# Fitting an antibody to an acidic face of DNA gyrase subunit A

A protein surface crowded with carboxylates poses an awkward problem. Its charges are well hydrated, so a binder that covers them must replace the water it pushes aside while also fitting the nonpolar patches in between. The surface here is a mostly helical site on DNA gyrase subunit A from Aeromicrobium duanguangcaii, and the sequence used may be just one domain of the protein.

Target sequence: MRRHREPSHAEMLAQATDRLHIMQALDSALERWPEVSALAWEAESTEEFITQLGELLGIDETQATAVADLQLRRIPREQRAWIRAQVDEIKVELAHLRSTDPT

Starting antibody Fv: VH: QVQLVQSGAEVKKPGSSVKVSCKASGGKISRGRIGWVRQAPGQGLEWVGSVLVVLGKANYARKFQGRVTITADKSSNIAYMELTSLRFEDTAVYYCARRERLYDPGEKRPLHFGMAVWGQGTTVTVSS VL: QSALTQPPSASGSPGQSVTISCTGTYNDIGDDSSVSWYQQHAGKVPKLMIFEDSNRPSGVPDRFSGSKSGNTASLTVSGLQAEDEADYYCSSFIQKKKIEVFGGGTKLTVL

Predicted structure:
Amino acid sequence: MRRHREPSHAEMLAQATDRLHIMQALDSALERWPEVSALAWEAESTEEFITQLGELLGIDETQATAVADLQLRRIPREQRAWIRAQVDEIKVELAHLRSTDPT
Amino acid sequence: QVQLVQSGAEVKKPGSSVKVSCKASGGKISRGRIGWVRQAPGQGLEWVGSVLVVLGKANYARKFQGRVTITADKSSNIAYMELTSLRFEDTAVYYCARRERLYDPGEKRPLHFGMAVWGQGTTVTVSS
Amino acid sequence: QSALTQPPSASGSPGQSVTISCTGTYNDIGDDSSVSWYQQHAGKVPKLMIFEDSNRPSGVPDRFSGSKSGNTASLTVSGLQAEDEADYYCSSFIQKKKIEVFGGGTKLTVL
Repeated sequence: MRRHREPSHAEMLAQATDRLHIMQALDSALERWPEVSALAWEAESTEEFITQLGELLGIDETQATAVADLQLRRIPREQRAWIRAQVDEIKVELAHLRSTDPT
Repeated sequence: QVQLVQSGAEVKKPGSSVKVSCKASGGKISRGRIGWVRQAPGQGLEWVGSVLVVLGKANYARKFQGRVTITADKSSNIAYMELTSLRFEDTAVYYCARRERLYDPGEKRPLHFGMAVWGQGTTVTVSS
Repeated sequence: QSALTQPPSASGSPGQSVTISCTGTYNDIGDDSSVSWYQQHAGKVPKLMIFEDSNRPSGVPDRFSGSKSGNTASLTVSGLQAEDEADYYCSSFIQKKKIEVFGGGTKLTVL
């Protein structure tokens, strides 16, 4: 197995941005879970569900797909709080990365 | 390709109510959000409200809150707008339109939405 | 009074470009909103020309372009043609509230 190289500042910024993009959508969906679950129940297909999630939550296809893959185990109060804490941590990480730009 | 066909023109007295229908053909009405937009004679477009059909969840412009009810019946493929306590200034053409998924061939974000499909309009005249 | 402010009229000569502005408060045009533009010829139903700020539906020529910056959206019609003479309306869909607001409209005249 090859040794993994440390990511550059630019790579860390991009990775944190991508993680935040997904995690914010999960947090939003969990906050509005009754509506999200009703969309899932009423949809005739996964494609329709993802489309309607995009409209409901104002999110892109990558985000809506991540929401559609959300496991029911993430719905309990403890898990929703954990997801929200992850969002907050990533925001702090991004603020730090932006303030320490090496150039 | 979805088409929206609205009910016929109506003449109403002040203080009465009107219920305009909007039937979808060539597709399911539950595949989006049905909006209602009106246009008084010689005036601009004015948003009245909408319903997300799959959830039966409606949103209304503040001006119409309390006087308008927007619903849909998935089984008949029809959306409705009911406006009560009619006034002379409610005289207008009332359009239904479906907010649906759209794409621009060159774009990279495929979940975009717009009101691309419009009904033909229903003239509602309020007169004594 | 319309929630979004558009000039009442605009004009241009054939082949020129015309830009129509649409301004709102932050609550009406901002990061959580999606601007559309509609063309309406006399006696016709509105036609969607631009959605989500800058996208064109299939069948709308690329001489129609839209943009949004701050609290102002713009529709630019380049290569102006006689058939572009119509009323143009902007709208903003406020994503969190699922409400929509329209501009007062702009009568575009081709000279």

All structures and outcomes here are computed, and none is measured. Binder residues are marked HC (heavy chain) or LC (light chain) and numbered sequentially along each chain. Residues without a chain label belong to the target. Each round tests swaps on the current lead, which at first is the starting design.

## Round 1: HC R33Y and HC P110R

What happens with tyrosine at HC 33 in CDR-H1 and arginine at HC 110 in CDR-H3?

Result: The variant is predicted to bind far worse, and both swaps are dropped. HC R33 forms a salt bridge with E55, while HC P110 rests against E61. Tyrosine cannot supply that charge pairing, a plausible cost, but the variant has no reliable modelled pose to confirm it.

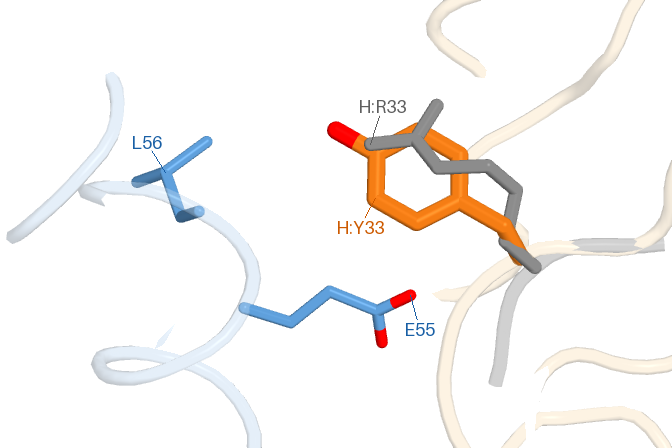
HC R33Y near target E55 and L56, with the old side chain gray, the new one orange and target residues blue. The close-ups each come from a single predicted structure, whose polar contacts are dashed; the text goes by what most predictions agree on, which may be fewer bonds.

## Round 2: HC R31L and HC R33I

How does CDR-H1 fare when two arginines become aliphatic?

Result: Predicted binding is far worse, so the lead stands. HC R31 lies against E48, and HC R33 pairs with E55. The variant cannot be placed with confidence, but putting hydrocarbon where positive charges face glutamates probably leaves those acids poorly compensated.

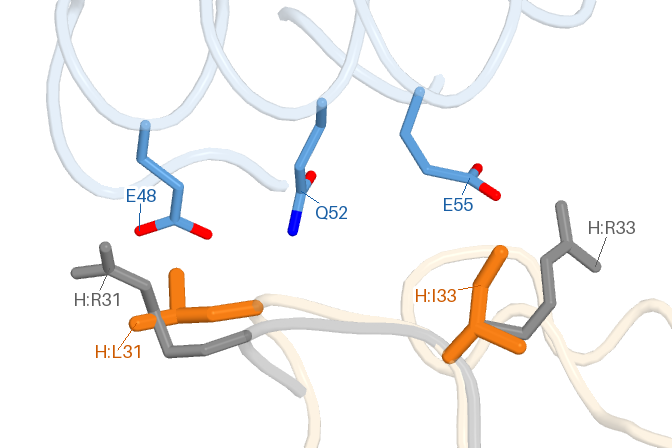
HC R31L and HC R33I, laid onto the earlier design's pose, with target E48, Q52 and E55.

## Round 3: HC R101N and LC K98D

What comes of an amide in CDR-H3 and an acid in CDR-L3?

Result: This pair is predicted to bind worse and is not kept. HC R101 touches and hydrogen-bonds to T51. LC K98 bridges to E55, leans on L56 and hydrogen-bonds to the backbone of both. The new pose is uncertain, though asparagine may be too short and aspartate may be repelled by nearby glutamates.

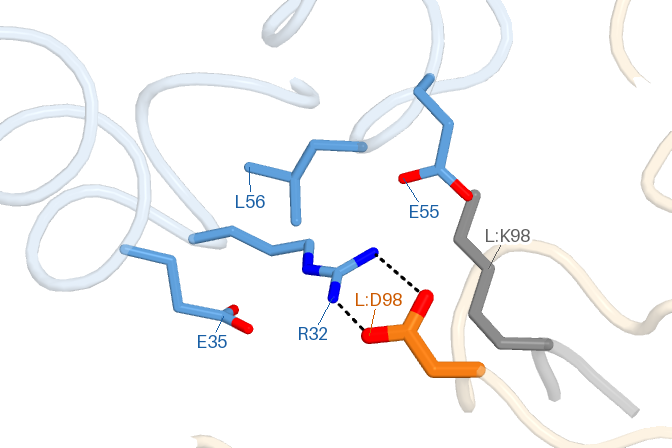
LC K98D with target R32, E35, E55 and L56.

## Round 4: HC L55P and HC F113I

What follows from reshaping a hydrophobic residue in each of CDR-H2 and CDR-H3?

Result: The design is predicted to bind far worse, leaving the lead unchanged. HC L55 sits against E35, A38 and L39, while HC F113 covers T51, G54 and E55. No dependable pose emerges. Proline could distort its loop, and isoleucine lacks the flat ring that lies over the target's glycine.

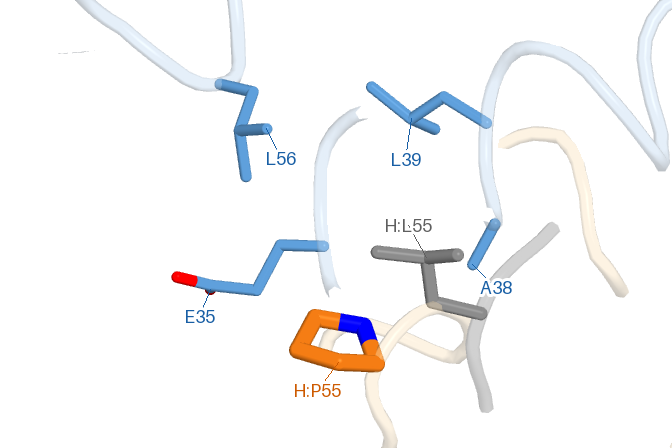
HC L55P with target E35, A38, L39 and L56.

## Round 5: HC R31S and HC F113L

How do serine at HC 31 and leucine at HC 113 compare with the larger originals?

Result: They are predicted to bind far worse and are discarded. Serine has less reach toward E48 than arginine, and leucine offers no aromatic face to T51, G54 and E55. With the pose unresolved, either swap could be responsible.

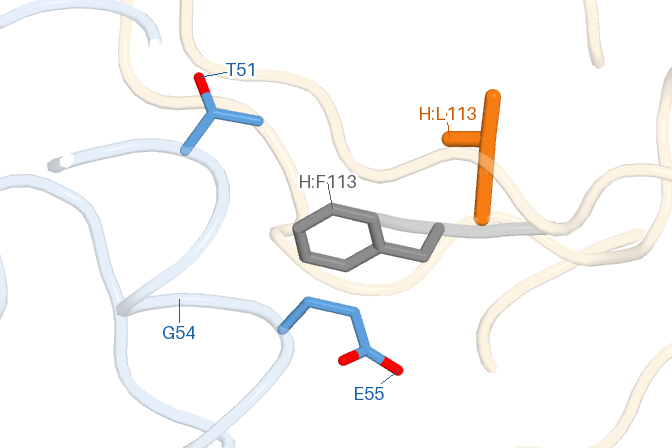
HC F113L, laid onto the earlier design's pose, with target T51, G54 and E55.

## Round 6: HC L111K and HC F113Y

What if CDR-H3 gains an amine and a hydroxyl?

Result: Binding is predicted to be far worse, and neither swap stays. HC L111 lies against D60 and E61, so lysine looks like a natural match, while tyrosine preserves the ring over G54. Yet the model finds no trustworthy pose. The leucine's shape may matter more than the nearby charges suggest.

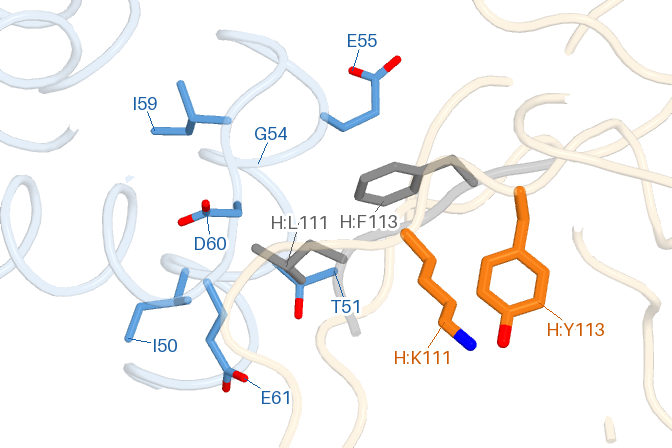
HC L111K and HC F113Y, laid onto the earlier design's pose, with target T51, G54, E55, D60 and E61.

## Round 7: HC H112K and LC K98Y

What is the effect of adding a lysine to CDR-H3 while trading one in CDR-L3 for tyrosine?

Result: The variant is predicted to bind better and becomes the current lead, with both swaps. HC 112 has no persistent target contact before or after. LC Y98 gives up the lysine's bonds to E55, keeps its contact and backbone hydrogen bond with L56, and adds a hydrogen bond to R32.

Elsewhere, HC R99 now pairs with E55, HC R109 meets E61 and LC Q95 bonds to the L56 backbone, while HC V54 leaves Q52. Tyrosine plausibly suits a spot between a leucine and an arginine, but the gain belongs to the pair.

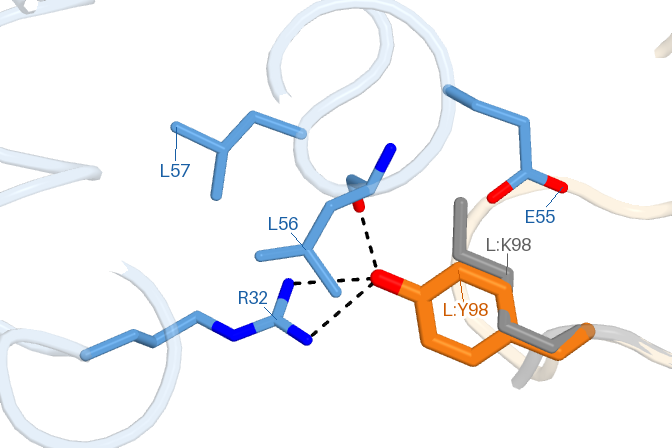
LC K98Y with target R32, E55, L56 and L57.

## Round 8: HC R99K and HC F113W

How does CDR-H3 respond to a different base and a larger ring?

Result: The current lead stays, as this variant is predicted to bind worse. HC K99 retains the salt bridge to E55, and HC W113 still touches T51 and E55 but loses G54. The links from HC R109 to E61, LC Q95 to the E55 backbone and LC Y98 to R32 also go. The bulkier ring may shift the fit.

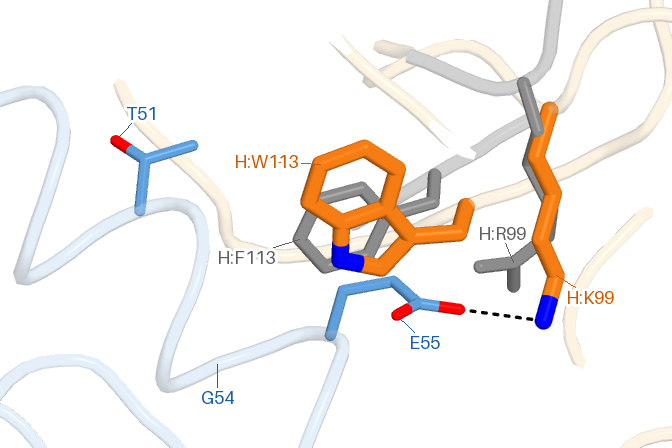
HC F113W and HC R99K with target T51, G54 and E55.

## Round 9: LC Q95L and LC Y98W

What does a more hydrophobic CDR-L3 do?

Result: It is predicted to bind far worse and is set aside. LC Q95 touches G58 and hydrogen-bonds to the backbone of E55 and L56, which a leucine side chain cannot do. Tryptophan lacks the hydroxyl that LC Y98 can offer R32. Lost polar contacts are a likely cause, though the variant's placement is unreliable.

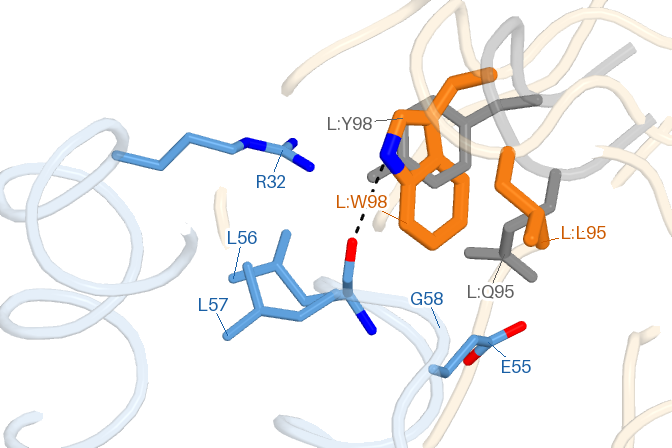
LC Y98W and LC Q95L with target R32, E55, L56, L57 and G58.

## Round 10: HC F113Y and LC Y98T

What happens when HC 113 gains a hydroxyl and LC 98 loses its ring?

Result: The variant is predicted to bind about as well, so the current lead is retained. HC Y113 stays over G54 and E55 and hydrogen-bonds to the backbone of T51 and E55. LC T98 has no lasting target contact, and HC R109 lets go of E61. Gains and losses may cancel. Tolerance of tyrosine here casts suspicion on HC L111K in round 6, although the background differs.

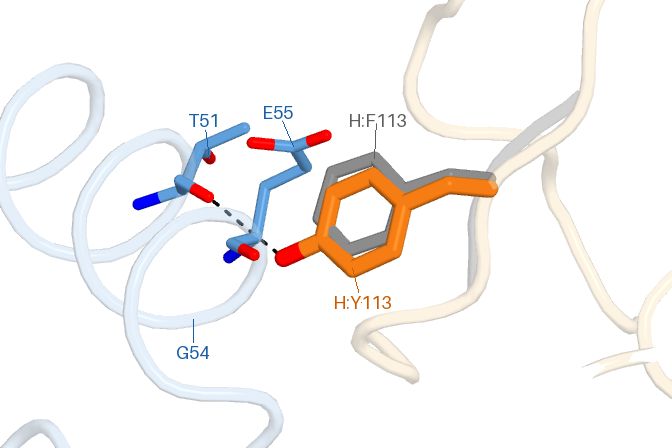
HC F113Y with target T51, G54 and E55.

## Round 11: HC L111Y and LC Y98D

How do a ring at HC 111 and an acid at LC 98 work together?

Result: Far worse binding is predicted, and both are rejected. HC Y111 keeps E61 but loses D60. LC D98 forms a salt bridge with R32, yet gives up L56 and sits close to the like-charged E35. HC R33 and LC Q95 gain contacts, while HC L55 loses E35 and HC R109 loses E61. Repulsion and poorer packing may outweigh the new bridge.

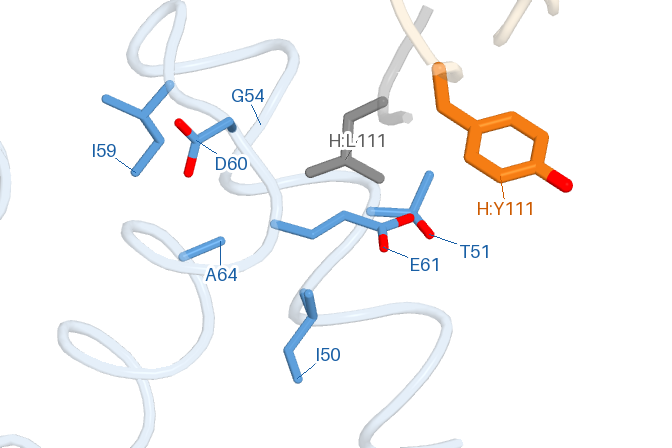
HC L111Y with target I50, G54, D60, E61 and A64.

## Round 12: HC R99S and HC L111I

What comes of serine at HC 99 alongside a leucine isomer at HC 111?

Result: The pair is predicted to bind far worse and goes no further. Serine cannot maintain the salt bridge to E55, and isoleucine branches closer to the backbone, which could spoil the fit against D60 and E61. No credible pose is available to separate these explanations.

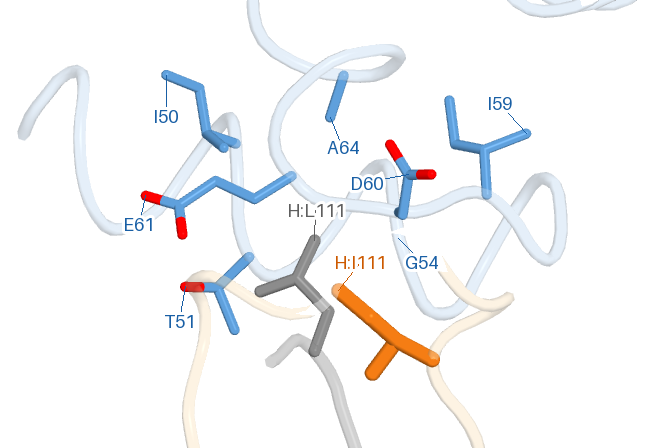
HC L111I with target I50, G54, D60, E61 and A64.

## Round 13: HC R101N and HC F113I

How do these two previously tried swaps behave in combination?

Result: Together they are predicted to bind far worse, and the current lead holds. HC R101 and HC F113 both contact T51, so shrinking them probably strips cover from one stretch of helix. The variant's position is again undetermined.

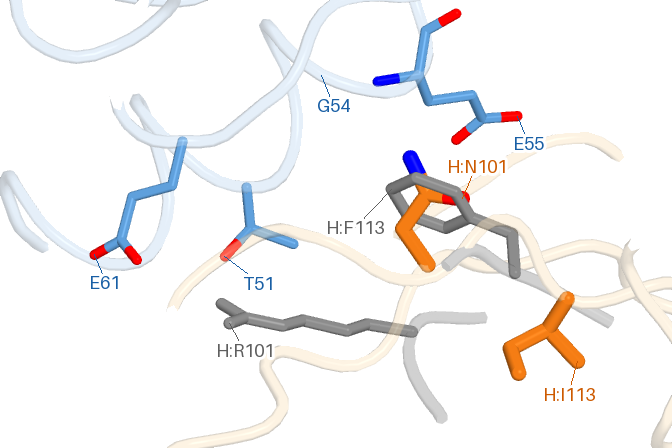
HC R101N and HC F113I with target T51, G54, E55 and E61.

## Round 14: HC V53P and HC P110T

What if CDR-H2 gains a proline and CDR-H3 loses one?

Result: This design is predicted to bind better, and both swaps enter the current lead. Neither position holds a stable target contact just before or after the change, though HC R33 now nestles against E55. The contacts do not readily explain the gain, which may come from altered loop shape.

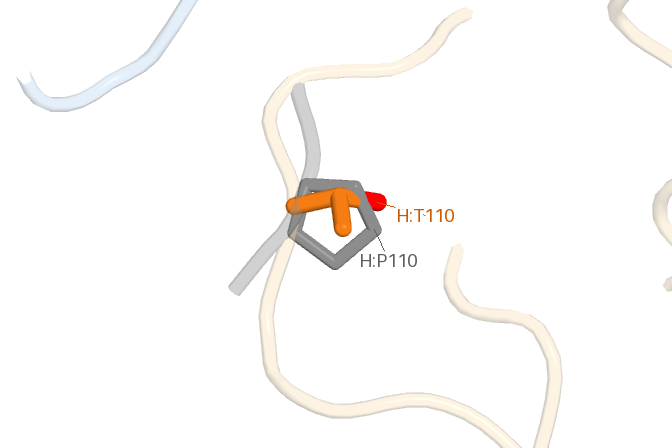
HC P110T, with no target residue close enough to be drawn.

## Round 15: HC L52G and HC R99I

What follows from removing a CDR-H2 side chain and making HC 99 nonpolar?

Result: The variant is predicted to bind far worse and is not adopted. HC L52 only grazes E55 and L56, but glycine could loosen its loop. Isoleucine, like serine earlier, cannot replace the charge that HC R99 offers E55. Both explanations are tentative without a firm pose.

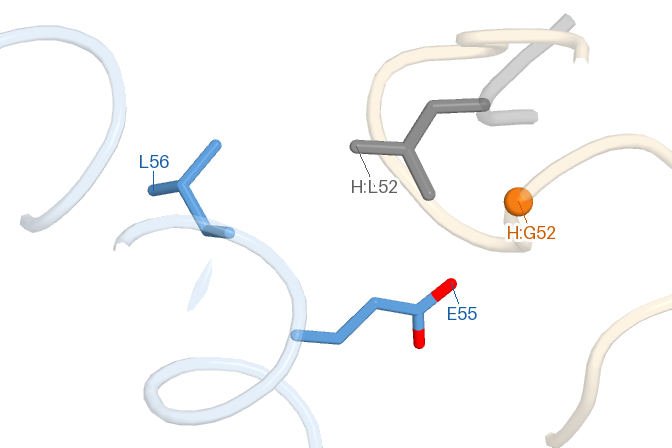
HC L52G with target E55 and L56.

## Round 16: HC S30K and HC R109N

What is the effect of adding a positive charge to CDR-H1 and removing one from CDR-H3?

Result: Predicted binding is better, and both swaps are carried forward. HC K30 keeps the serine's backbone hydrogen bond to Q52, adds salt bridges to E42 and E44, and bonds to the E42 backbone. HC 109 only brushes E61 in either form. The lysine's reach to the acids is the likelier cause, although it is not tested alone.

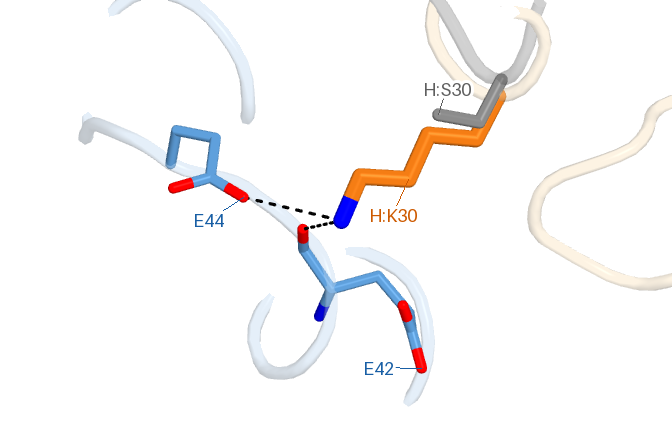
HC S30K with target E42 and E44.

## The resulting design

The round 16 design is the best overall and is predicted to bind far better than the start, with a confidently modelled interface. It carries HC S30K, HC V53P, HC R109N, HC P110T, HC H112K and LC K98Y.

Final sequences: VH: QVQLVQSGAEVKKPGSSVKVSCKASGGKIKRGRIGWVRQAPGQGLEWVGSVLPVLGKANYARKFQGRVTITADKSSNIAYMELTSLRFEDTAVYYCARRERLYDPGEKNTLKFGMAVWGQGTTVTVSS VL: QSALTQPPSASGSPGQSVTISCTGTYNDIGDDSSVSWYQQHAGKVPKLMIFEDSNRPSGVPDRFSGSKSGNTASLTVSGLQAEDEADYYCSSFIQKKYIEVFGGGTKLTVL

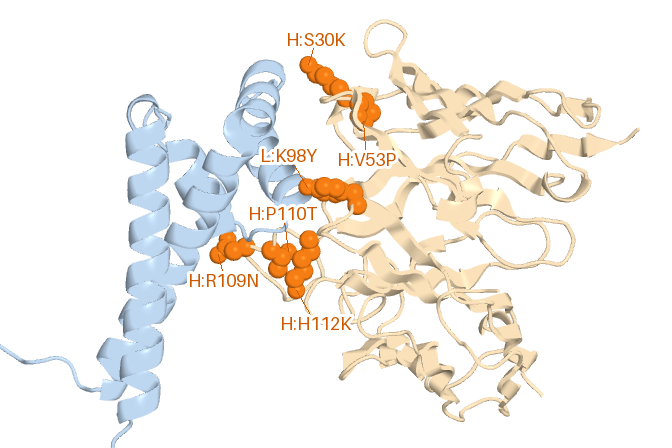
The whole final complex, with the target pale blue, the binder pale orange and side chains that differ from the start as orange spheres.

## What does this target want from a binder?

The predictions favor long, basic side chains placed where they can reach particular acids. HC K28, HC K30 and framework HC K74 serve E42 and E44, HC R31 meets E48, and HC K57 meets E35. HC R33 and HC R99 share E55, while HC R101 spans T51 and E61.

Between these charges, the models favor close nonpolar fits: HC V54 and HC L55 around L39, leucine at HC 111 by D60 and E61, and phenylalanine, or possibly tyrosine, at HC 113 over G54. In CDR-L3 they favor neutral hydrogen bonders, with LC Q95 on the target backbone and LC Y98 between R32 and L56.

Designs fare worse in the predictions when they remove the charge at HC 33 or HC 99, shorten HC 31 or HC 101, replace HC L111, make HC 113 aliphatic or put an acid at LC 98. Because every swap comes with a partner, these warnings describe patterns across pairs and do not establish the effect of any single residue.